Client: The target is an RNA polymerase sigma-70 factor from Psychroflexus, possibly just one domain: MNKLNFEHIYQTYQDQIYRLCLGYFAGNSDLAKDTCQEVFIKVWQYLDRFKGDAKVSTWIYRIAVNTCINVLRKSKITHKTLSLKEDFLAEEETLNTEDQLQAMYNCIAQLRPKDRSVILLVLEQKPYEEISLIMGISENNLRVRIHRIKDKLSKCVTS

The starting design is an 89-residue minibinder: QKLYFLINYFLYQFLFNFLKFLAKEDSDDDDDDDDDDDKDEKFQEAMKKAKKKFEEIVEKASKSESEEEVMEKLRKFVNKAMKDLIKLL

Backbone model:
């Protein structure tokens, strides 16, 4: 679908992808903005390779999920641990002032990256068939993960 | 200005979806009409009331109140509503 306009795709999906990134990074808006930008740079770079054999939304969310996971892995490997530590301290102060939204993000951020992706897609109300295609797992595997995710998040929210 | 308001609106919708997800029963077979119906009804009714009041606050934002005052009212309302809904889980 080389006739798709990148500007149309960006306008259609930028808010959804930004929300996904916010959930990945525990409400860290600067990191979410940077990662969302990286997603759309990749969308722009690969748009002419998109064969149209999947929904545009599924394809974009695959890029977004993979990008968010890669950002998390890079931050754990880098020697910039001190700057991440400062960011975490700022997040603690935010928790004291915006209880419930940040509390949700903090609970989600305790999940492994794949499970974090799953719950964020569920909260965007994606059908399980599409989540299965985005994540590259069977629907049966997805349902098992959702059950475990629910148990973990329920304990986190009520503790 | 409008962008910040829309972002927070959708983030609070995301938070309502999160609580709804936690309240869902996993088992499809076990049914309906179990003894838990009373708890589900209280949670669903409280959720409907909270969403209705949330939208009323959003509609009043079109009046001459400052954007900062409206966002602070929304923040306080949402935090209280979520704490009350969590107690029904």
């Amino acid at each position: 679908m080389n006739k798709l306009n990148f500007e149309h795709i960006y306008q259609t999906y930028q808010d959804q992808i930004y929300r996904l990134c916010l959930g990945y990074f525990a409400g860290n808006s600067d990191l979410a903005k940077d990662t969302c930008q990286e997603v759309f740079i990749k969308v722009w770079q690969y748009l002419d390779r998109f064969k149209g054999d999947a929904k545009v939304s599924t394809w974009i969310y695959r890029i977004a999920v993979n990008t968010c996971i890669n950002v998390l892995r890079k931050s754990k490997i880098t020697h910039k641990t001190l700057s991440l530590k400062e960011d975490f301290l700022a997040e603690e102060e935010t928790l004291n002032t915006e209880d419930q939204l940040q509390a949700m993000y903090n609970c989600i951020a305790q999940l492994r990256p794949k499970d974090r992706s799953v719950i964020l897609l569920v909260l965007e109300q994606k059908p399980y068939e599409e989540i299965s295609l985005i994540m590259g797992i069977s629907e049966n595997n997805l349902r098992v993960r959702i059950h475990r995710i629910k148990d973990k998040l329920s304990k986190c929210v009520t503790s | 200005q409008k962008l910040y308001f829309l972002i927070n609106y959708f983030l609070y919708q995301f938070l309502f979806n999160f609580l709804k997800f936690l309240a869902k029963e996993d088992s499809d077979d076990d049914d309906d009409d179990d003894d838990d119906d009373d708890k589900d009804e209280k949670f669903q009714e409280a959720m409907k009331k909270a969403k209705k009041k949330f939208e009323e606050i959003v509609e009043k934002a079109s009046k001459s109140e400052s954007e900062e005052e409206v966002m602070e009212k929304l923040r306080k309302f949402v935090n209280k509503a979520m704490k009350d809904l969590i107690k029904l889980l």

Where does it sit?

Consultant: Its first helix lies along a largely hydrophobic target surface that includes Met104, Ile119, Leu123 and Leu153. The following loop reaches target Lys150, and the third helix meets target Gln100 and Val157. All structures and binding effects here are computed, not measured, and may be mistaken.

Client: Each step edits the working design, the best binder so far. What about tryptophan in place of Phe10 and threonine in place of Asn79?

Consultant: Predicted binding is weaker. Trp10 still rests on target Arg19, and Thr79 hydrogen-bonds to target Gln100, though no longer to its backbone. Binder Leu11, Phe14 and Leu15 each lose a contact, suggesting a disturbed first helix.

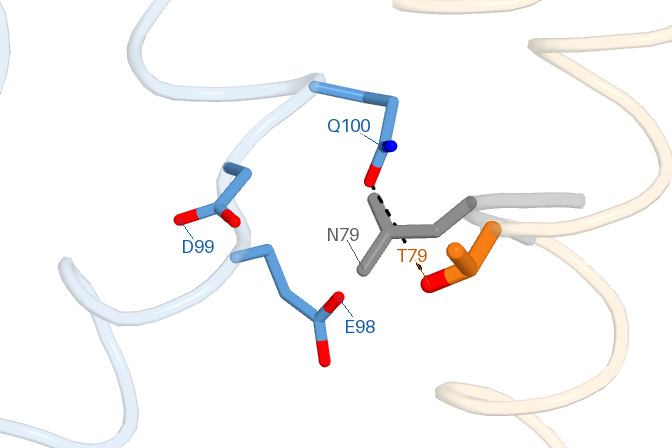
Threonine in place of Asn79 near target Gln100, with the old side chain gray, the new orange and target residues blue. The close-ups each come from a single predicted structure, whose polar contacts are dashed; a bond that most other predictions lack is treated as absent in the text.

Client: Methionine in place of Leu22, and arginine in place of Lys24?

Consultant: That ranks lower. Met22 keeps target Leu153 but trades Val157 for Ser154, perhaps a poorer hydrophobic fit. Arg24 retains the backbone hydrogen bond to target Lys150, while binder Asp26 loses its bond to target His147.

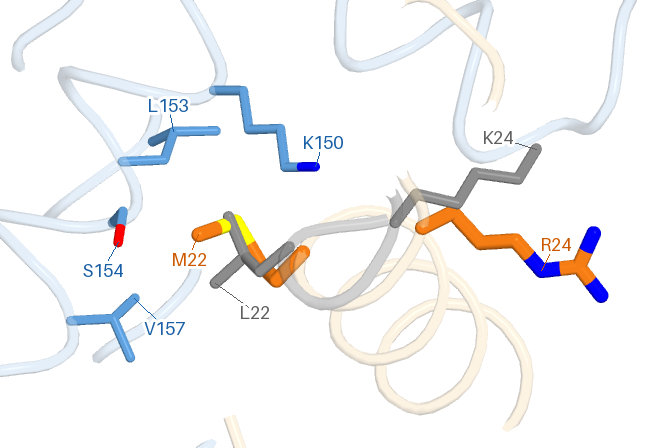
Methionine in place of Leu22 and arginine in place of Lys24, with target Lys150, Leu153, Ser154 and Val157.

Client: Tyrosine in place of Phe21, and phenylalanine in place of Asn79?

Consultant: This is far inferior by the score, and the binder cannot be placed reliably. Phe21 nestles among target Ile119, Val122, Ile146 and Lys150, where a hydroxyl might be unwelcome. But Phe79 also gives up a side chain that hydrogen-bonds to target Gln100, so either could be responsible.

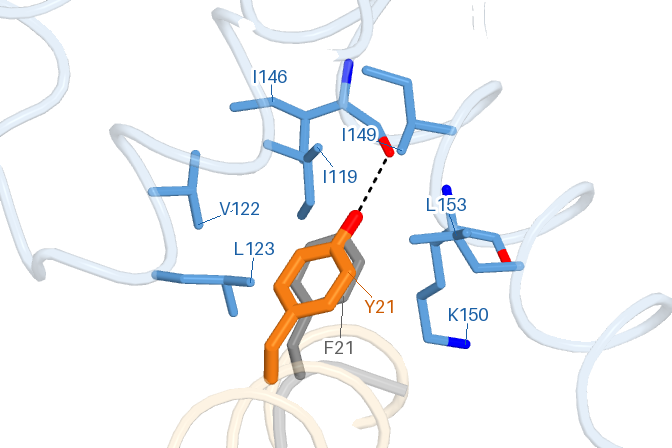
Tyrosine in place of Phe21, with target Ile119, Val122, Ile146 and Lys150.

Client: Glutamate in place of Asp26, and phenylalanine in place of Met82?

Consultant: The rank is about level, so the starting design stays. Glu26 preserves the salt bridge to target Lys150 and touches His147 instead of hydrogen-bonding to it. Phe82 reaches target Val157 as well as Gln100, with no net benefit.

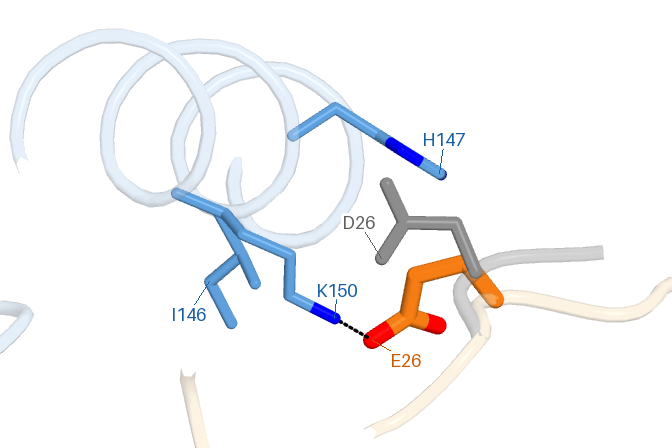
Glutamate in place of Asp26, with target His147 and Lys150.

Client: Histidine in place of Leu3, and arginine in place of Asn17?

Consultant: Predicted binding is stronger, and both edits enter the working design. Arg17 keeps asparagine's hydrogen bonds to target Gln125 and the Leu123 backbone, and its longer chain also lies against both residues. That may explain the gain, since position 3 has no lasting target contact. Elsewhere, binder Leu22 gains target Ser154, and Asp26 loses its bond to target His147.

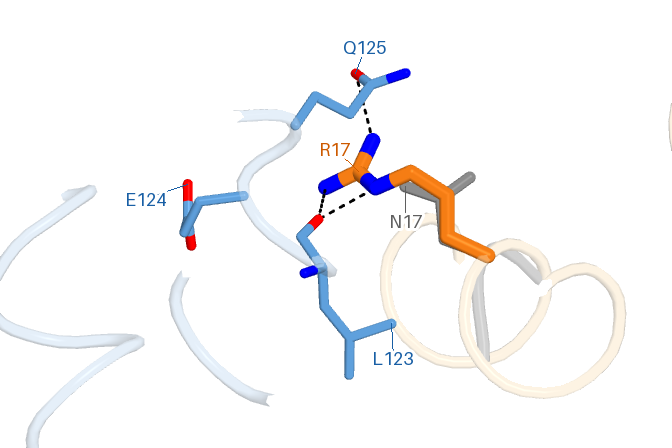
Arginine in place of Asn17, with target Leu123 and Gln125.

Client: Glutamine in place of Phe10, and glutamate in place of Lys20?

Consultant: The pair is superior by the score and carries forward. Phenylalanine only leans on target Arg19, whereas glutamine's amide also hydrogen-bonds to it, plausibly a better match for a charged neighbor. Position 20 stays off the target, though its charge reversal could contribute. Binder Arg17 loses its bond to target Gln125.

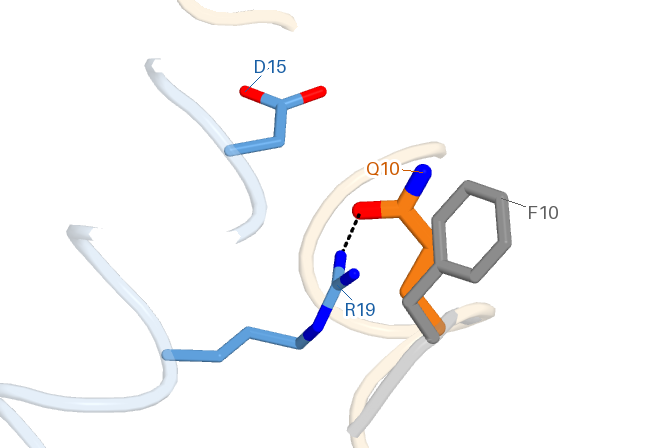
Glutamine in place of Phe10, with target Asp15 and Arg19.

Client: Threonine in place of Phe14, and alanine in place of Met82?

Consultant: This ranks higher, and the working design takes both. Of target Met104, Leu120, Leu123 and Glu124, which phenylalanine touches, Thr14 keeps only Leu123. Ala82 still meets target Gln100, and binder Arg17 stops packing against target Leu123. Smaller side chains may ease crowding, but the contacts do not explain the gain.

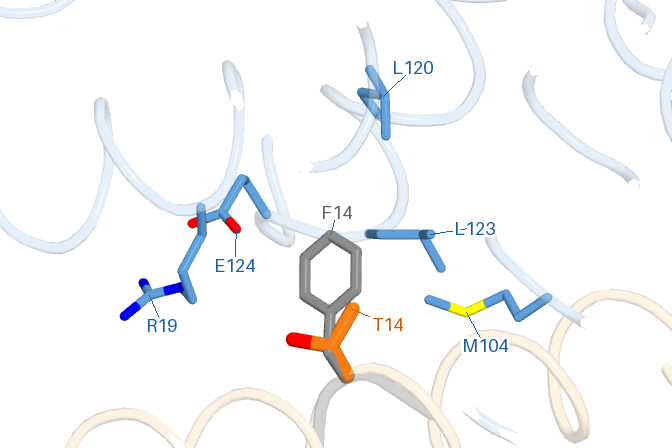
Threonine in place of Phe14, with target Met104, Leu120, Leu123 and Glu124.

Client: Methionine in place of Ile7, and proline in place of Glu25?

Consultant: Predicted binding hardly moves, so neither is kept. Met7 covers target Tyr18 as isoleucine does, and Pro25, in the loop, merely grazes target Lys150.

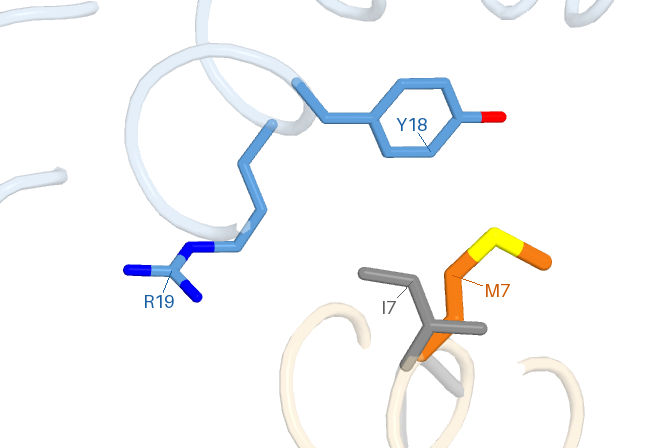
Methionine in place of Ile7, with target Tyr18 and Arg19.

Client: Alanine in place of Lys60, and aspartate in place of Ser66?

Consultant: They score about the same. These positions, in the second helix and a loop, have no steady hold on the target before or after.

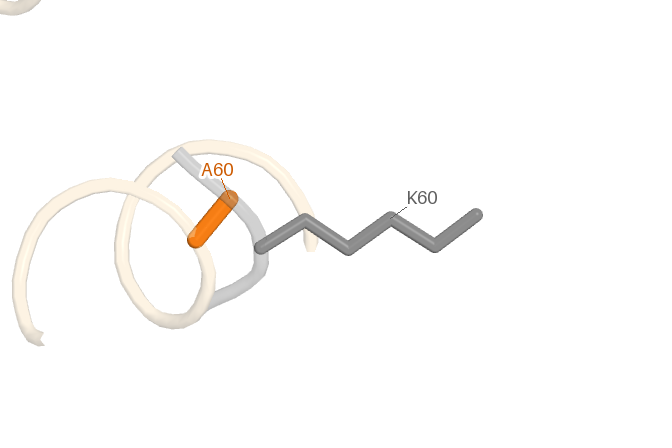
Alanine in place of Lys60, with no target residue close enough to show.

Client: Serine in place of Gln1, and asparagine in place of Leu6?

Consultant: The rank is essentially unchanged. Position 1 stays free of the target, and Asn6 gives up only leucine's faint touch on target Asp15.

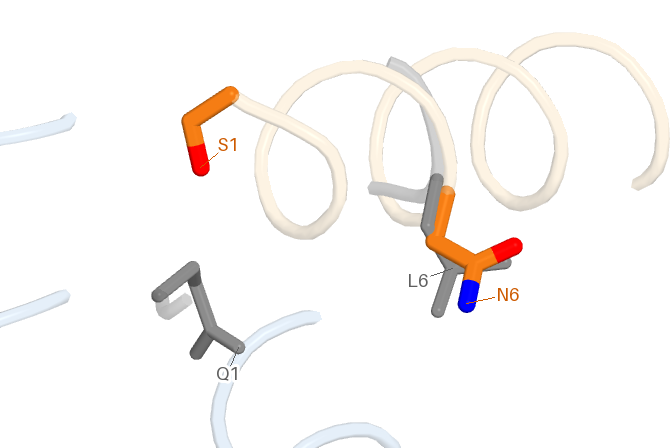
Serine in place of Gln1 and asparagine in place of Leu6, with the old binder laid onto the new pose and no target residue nearby.

Client: Tyrosine in place of Phe18, and leucine in place of Arg75?

Consultant: It is a near tie by the score. Tyr18 keeps the ring against target Met104, Ile108, Leu123, Leu153 and Val157, apparently with room for the hydroxyl. Position 75, in the third helix, stays off the interface.

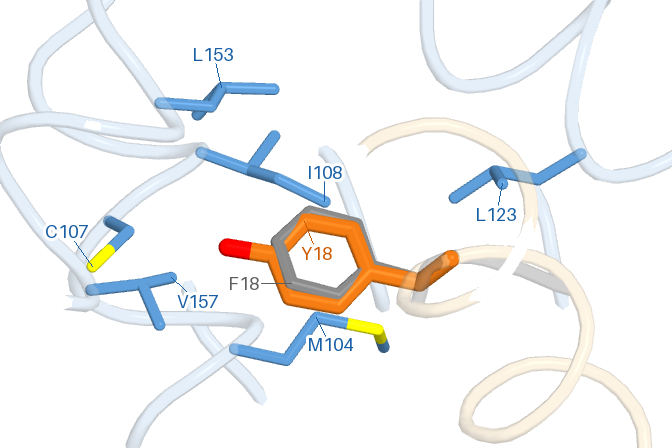
Tyrosine in place of Phe18, with target Met104, Ile108, Leu123, Leu153 and Val157.

Client: Proline in place of Glu25, now with aspartate in place of Ser66?

Consultant: Predicted binding stays about level. Pro25 again just brushes target Lys150, and Asp66 finds no target partner.

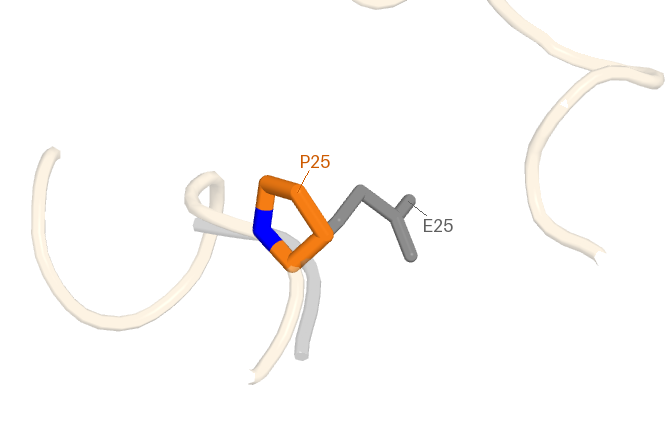
Proline in place of Glu25, with no target residue close enough to show.

Client: Leucine in place of Phe5, and methionine in place of Ile7?

Consultant: That ranks alongside the working design. Met7 now reaches target Asp15 as well as Tyr18, while binder Ile86 loses target Thr158. Position 5 makes no lasting contact either way.

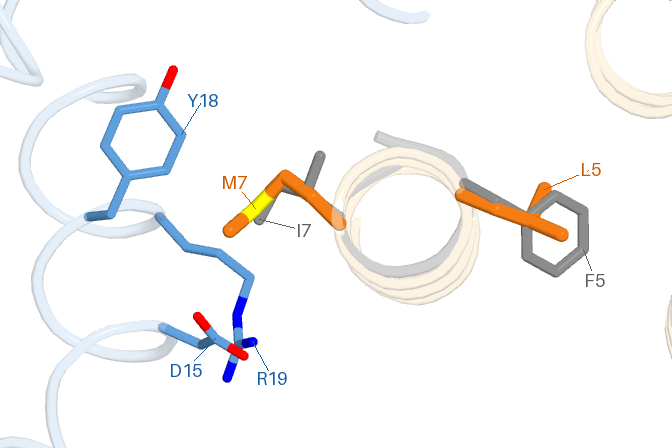
Methionine in place of Ile7 and leucine in place of Phe5, with target Asp15, Tyr18 and Arg19.

Client: Phenylalanine in place of Tyr12, and tyrosine in place of Phe18?

Consultant: The score shows no real difference. Either ring at position 12 only skims target Leu101, and Tyr18 again keeps phenylalanine's hydrophobic neighbors.

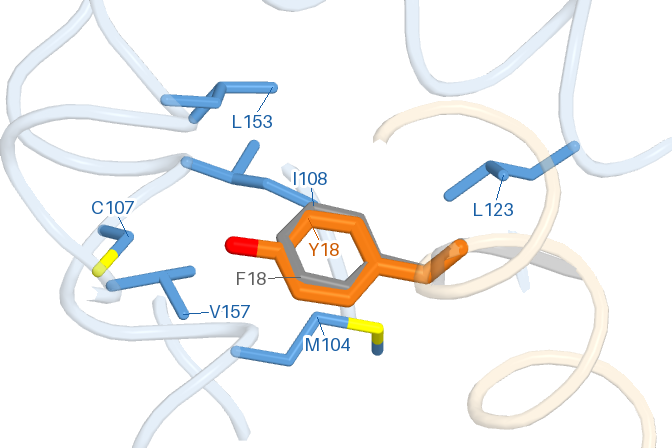
Tyrosine in place of Phe18, with target Met104, Ile108, Leu123, Leu153 and Val157.

Client: Aspartate in place of Phe21, and glutamine in place of Ile86?

Consultant: Predicted binding is much weaker, with no dependable pose. Aspartate brings a charge to a largely hydrophobic pocket, and glutamine makes the group resting on target Val157 and Thr158 polar. Both could hurt, and their effects cannot be separated.

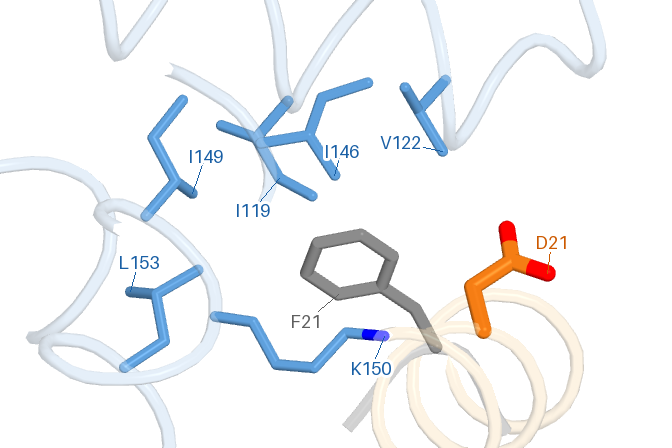
Aspartate in place of Phe21, laid onto the earlier pose, with target Ile119, Val122, Ile146 and Ile149.

Client: Tyrosine in place of Leu15, and glutamate in place of Leu22?

Consultant: The pair is inferior by the score. Tyr15 retains target Gln100, Leu101 and Met104. Glu22 gains hydrogen bonds to target Lys150 and Ser154 but, like methionine, loses Val157, and binder Phe18, Lys83 and Ile86 each shed a contact. The new bonds probably fail to repay the lost packing.

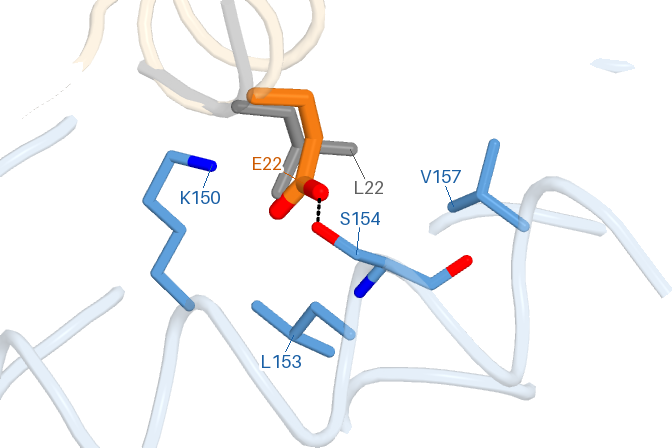
Glutamate in place of Leu22, with target Lys150, Leu153, Ser154 and Val157.

Client: Serine in place of Gln1, and methionine in place of Lys2?

Consultant: The rank holds roughly steady. Lysine only grazes target Gln14, whereas Met2 settles against Gln14, Asp15 and Tyr18, and Ser1 stays free. Extra contact at this loose end seems to be worth little.

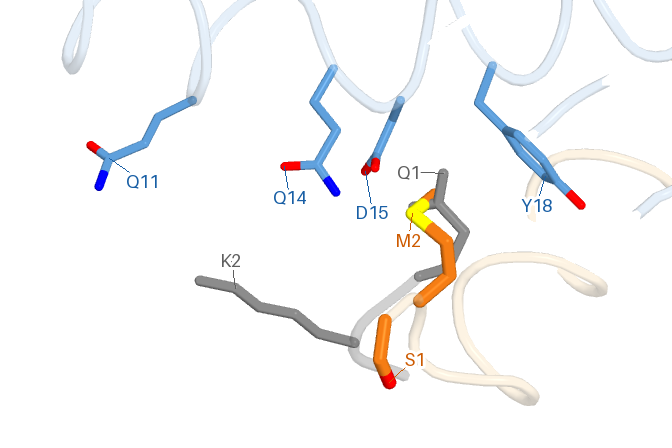
Methionine in place of Lys2 and serine in place of Gln1, with target Gln14, Asp15 and Tyr18.

Client: Tryptophan in place of Phe21, and methionine in place of Lys83?

Consultant: Predicted binding is comparable, so the working design stands. Trp21 keeps target Ile119, Val122 and Lys150 and gains a backbone hydrogen bond to Lys150, but loses Ile146 and Ile149. Met83 still touches target Gln100 but forfeits the salt bridge to Glu98.

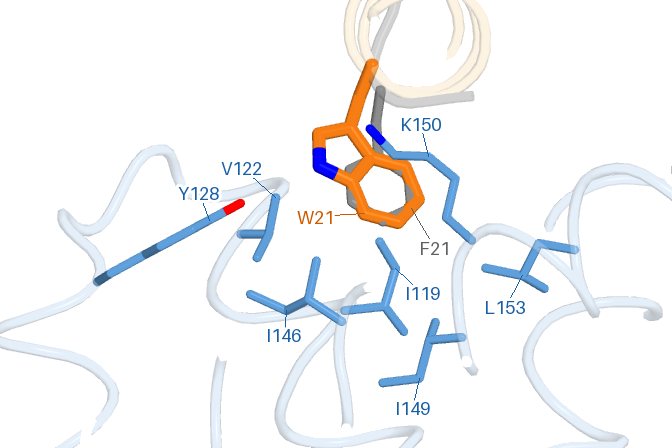
Tryptophan in place of Phe21, with target Ile119, Val122, Ile146, Ile149 and Lys150.

Client: Which design is best overall?

Consultant: The one carrying His3, Gln10, Thr14, Arg17, Glu20 and Ala82. It ranks far higher than the start, and its interface is predicted with confidence: QKHYFLINYQLYQTLFRFLEFLAKEDSDDDDDDDDDDDKDEKFQEAMKKAKKKFEEIVEKASKSESEEEVMEKLRKFVNKAAKDLIKLL

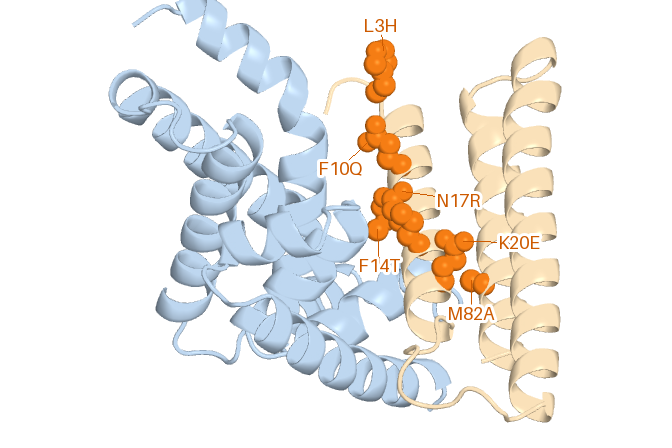
The final complex, with the target pale blue, the binder pale orange and side chains that differ from the start as orange spheres.

Client: So what does this target want from a binder?

Consultant: The predictions favor a hydrophobic core of binder Leu11, Leu15, Phe18, Phe21 and Leu22, supported by Ile86. Tyrosine is tolerated at 18 and tryptophan at 21. Around that core, they favor Gln10 hydrogen-bonding to target Arg19, Arg17 bonding to the target's Leu123 backbone, an acid at 26 facing target Lys150, and Asn79 against target Gln100. Small side chains at 14 and 82 are favored together.

They argue against tyrosine or aspartate at 21, methionine or glutamate at 22, and replacing Asn79 or making 86 polar, though each of these comes paired with another edit. Adding contacts for their own sake brings no dependable predicted gain.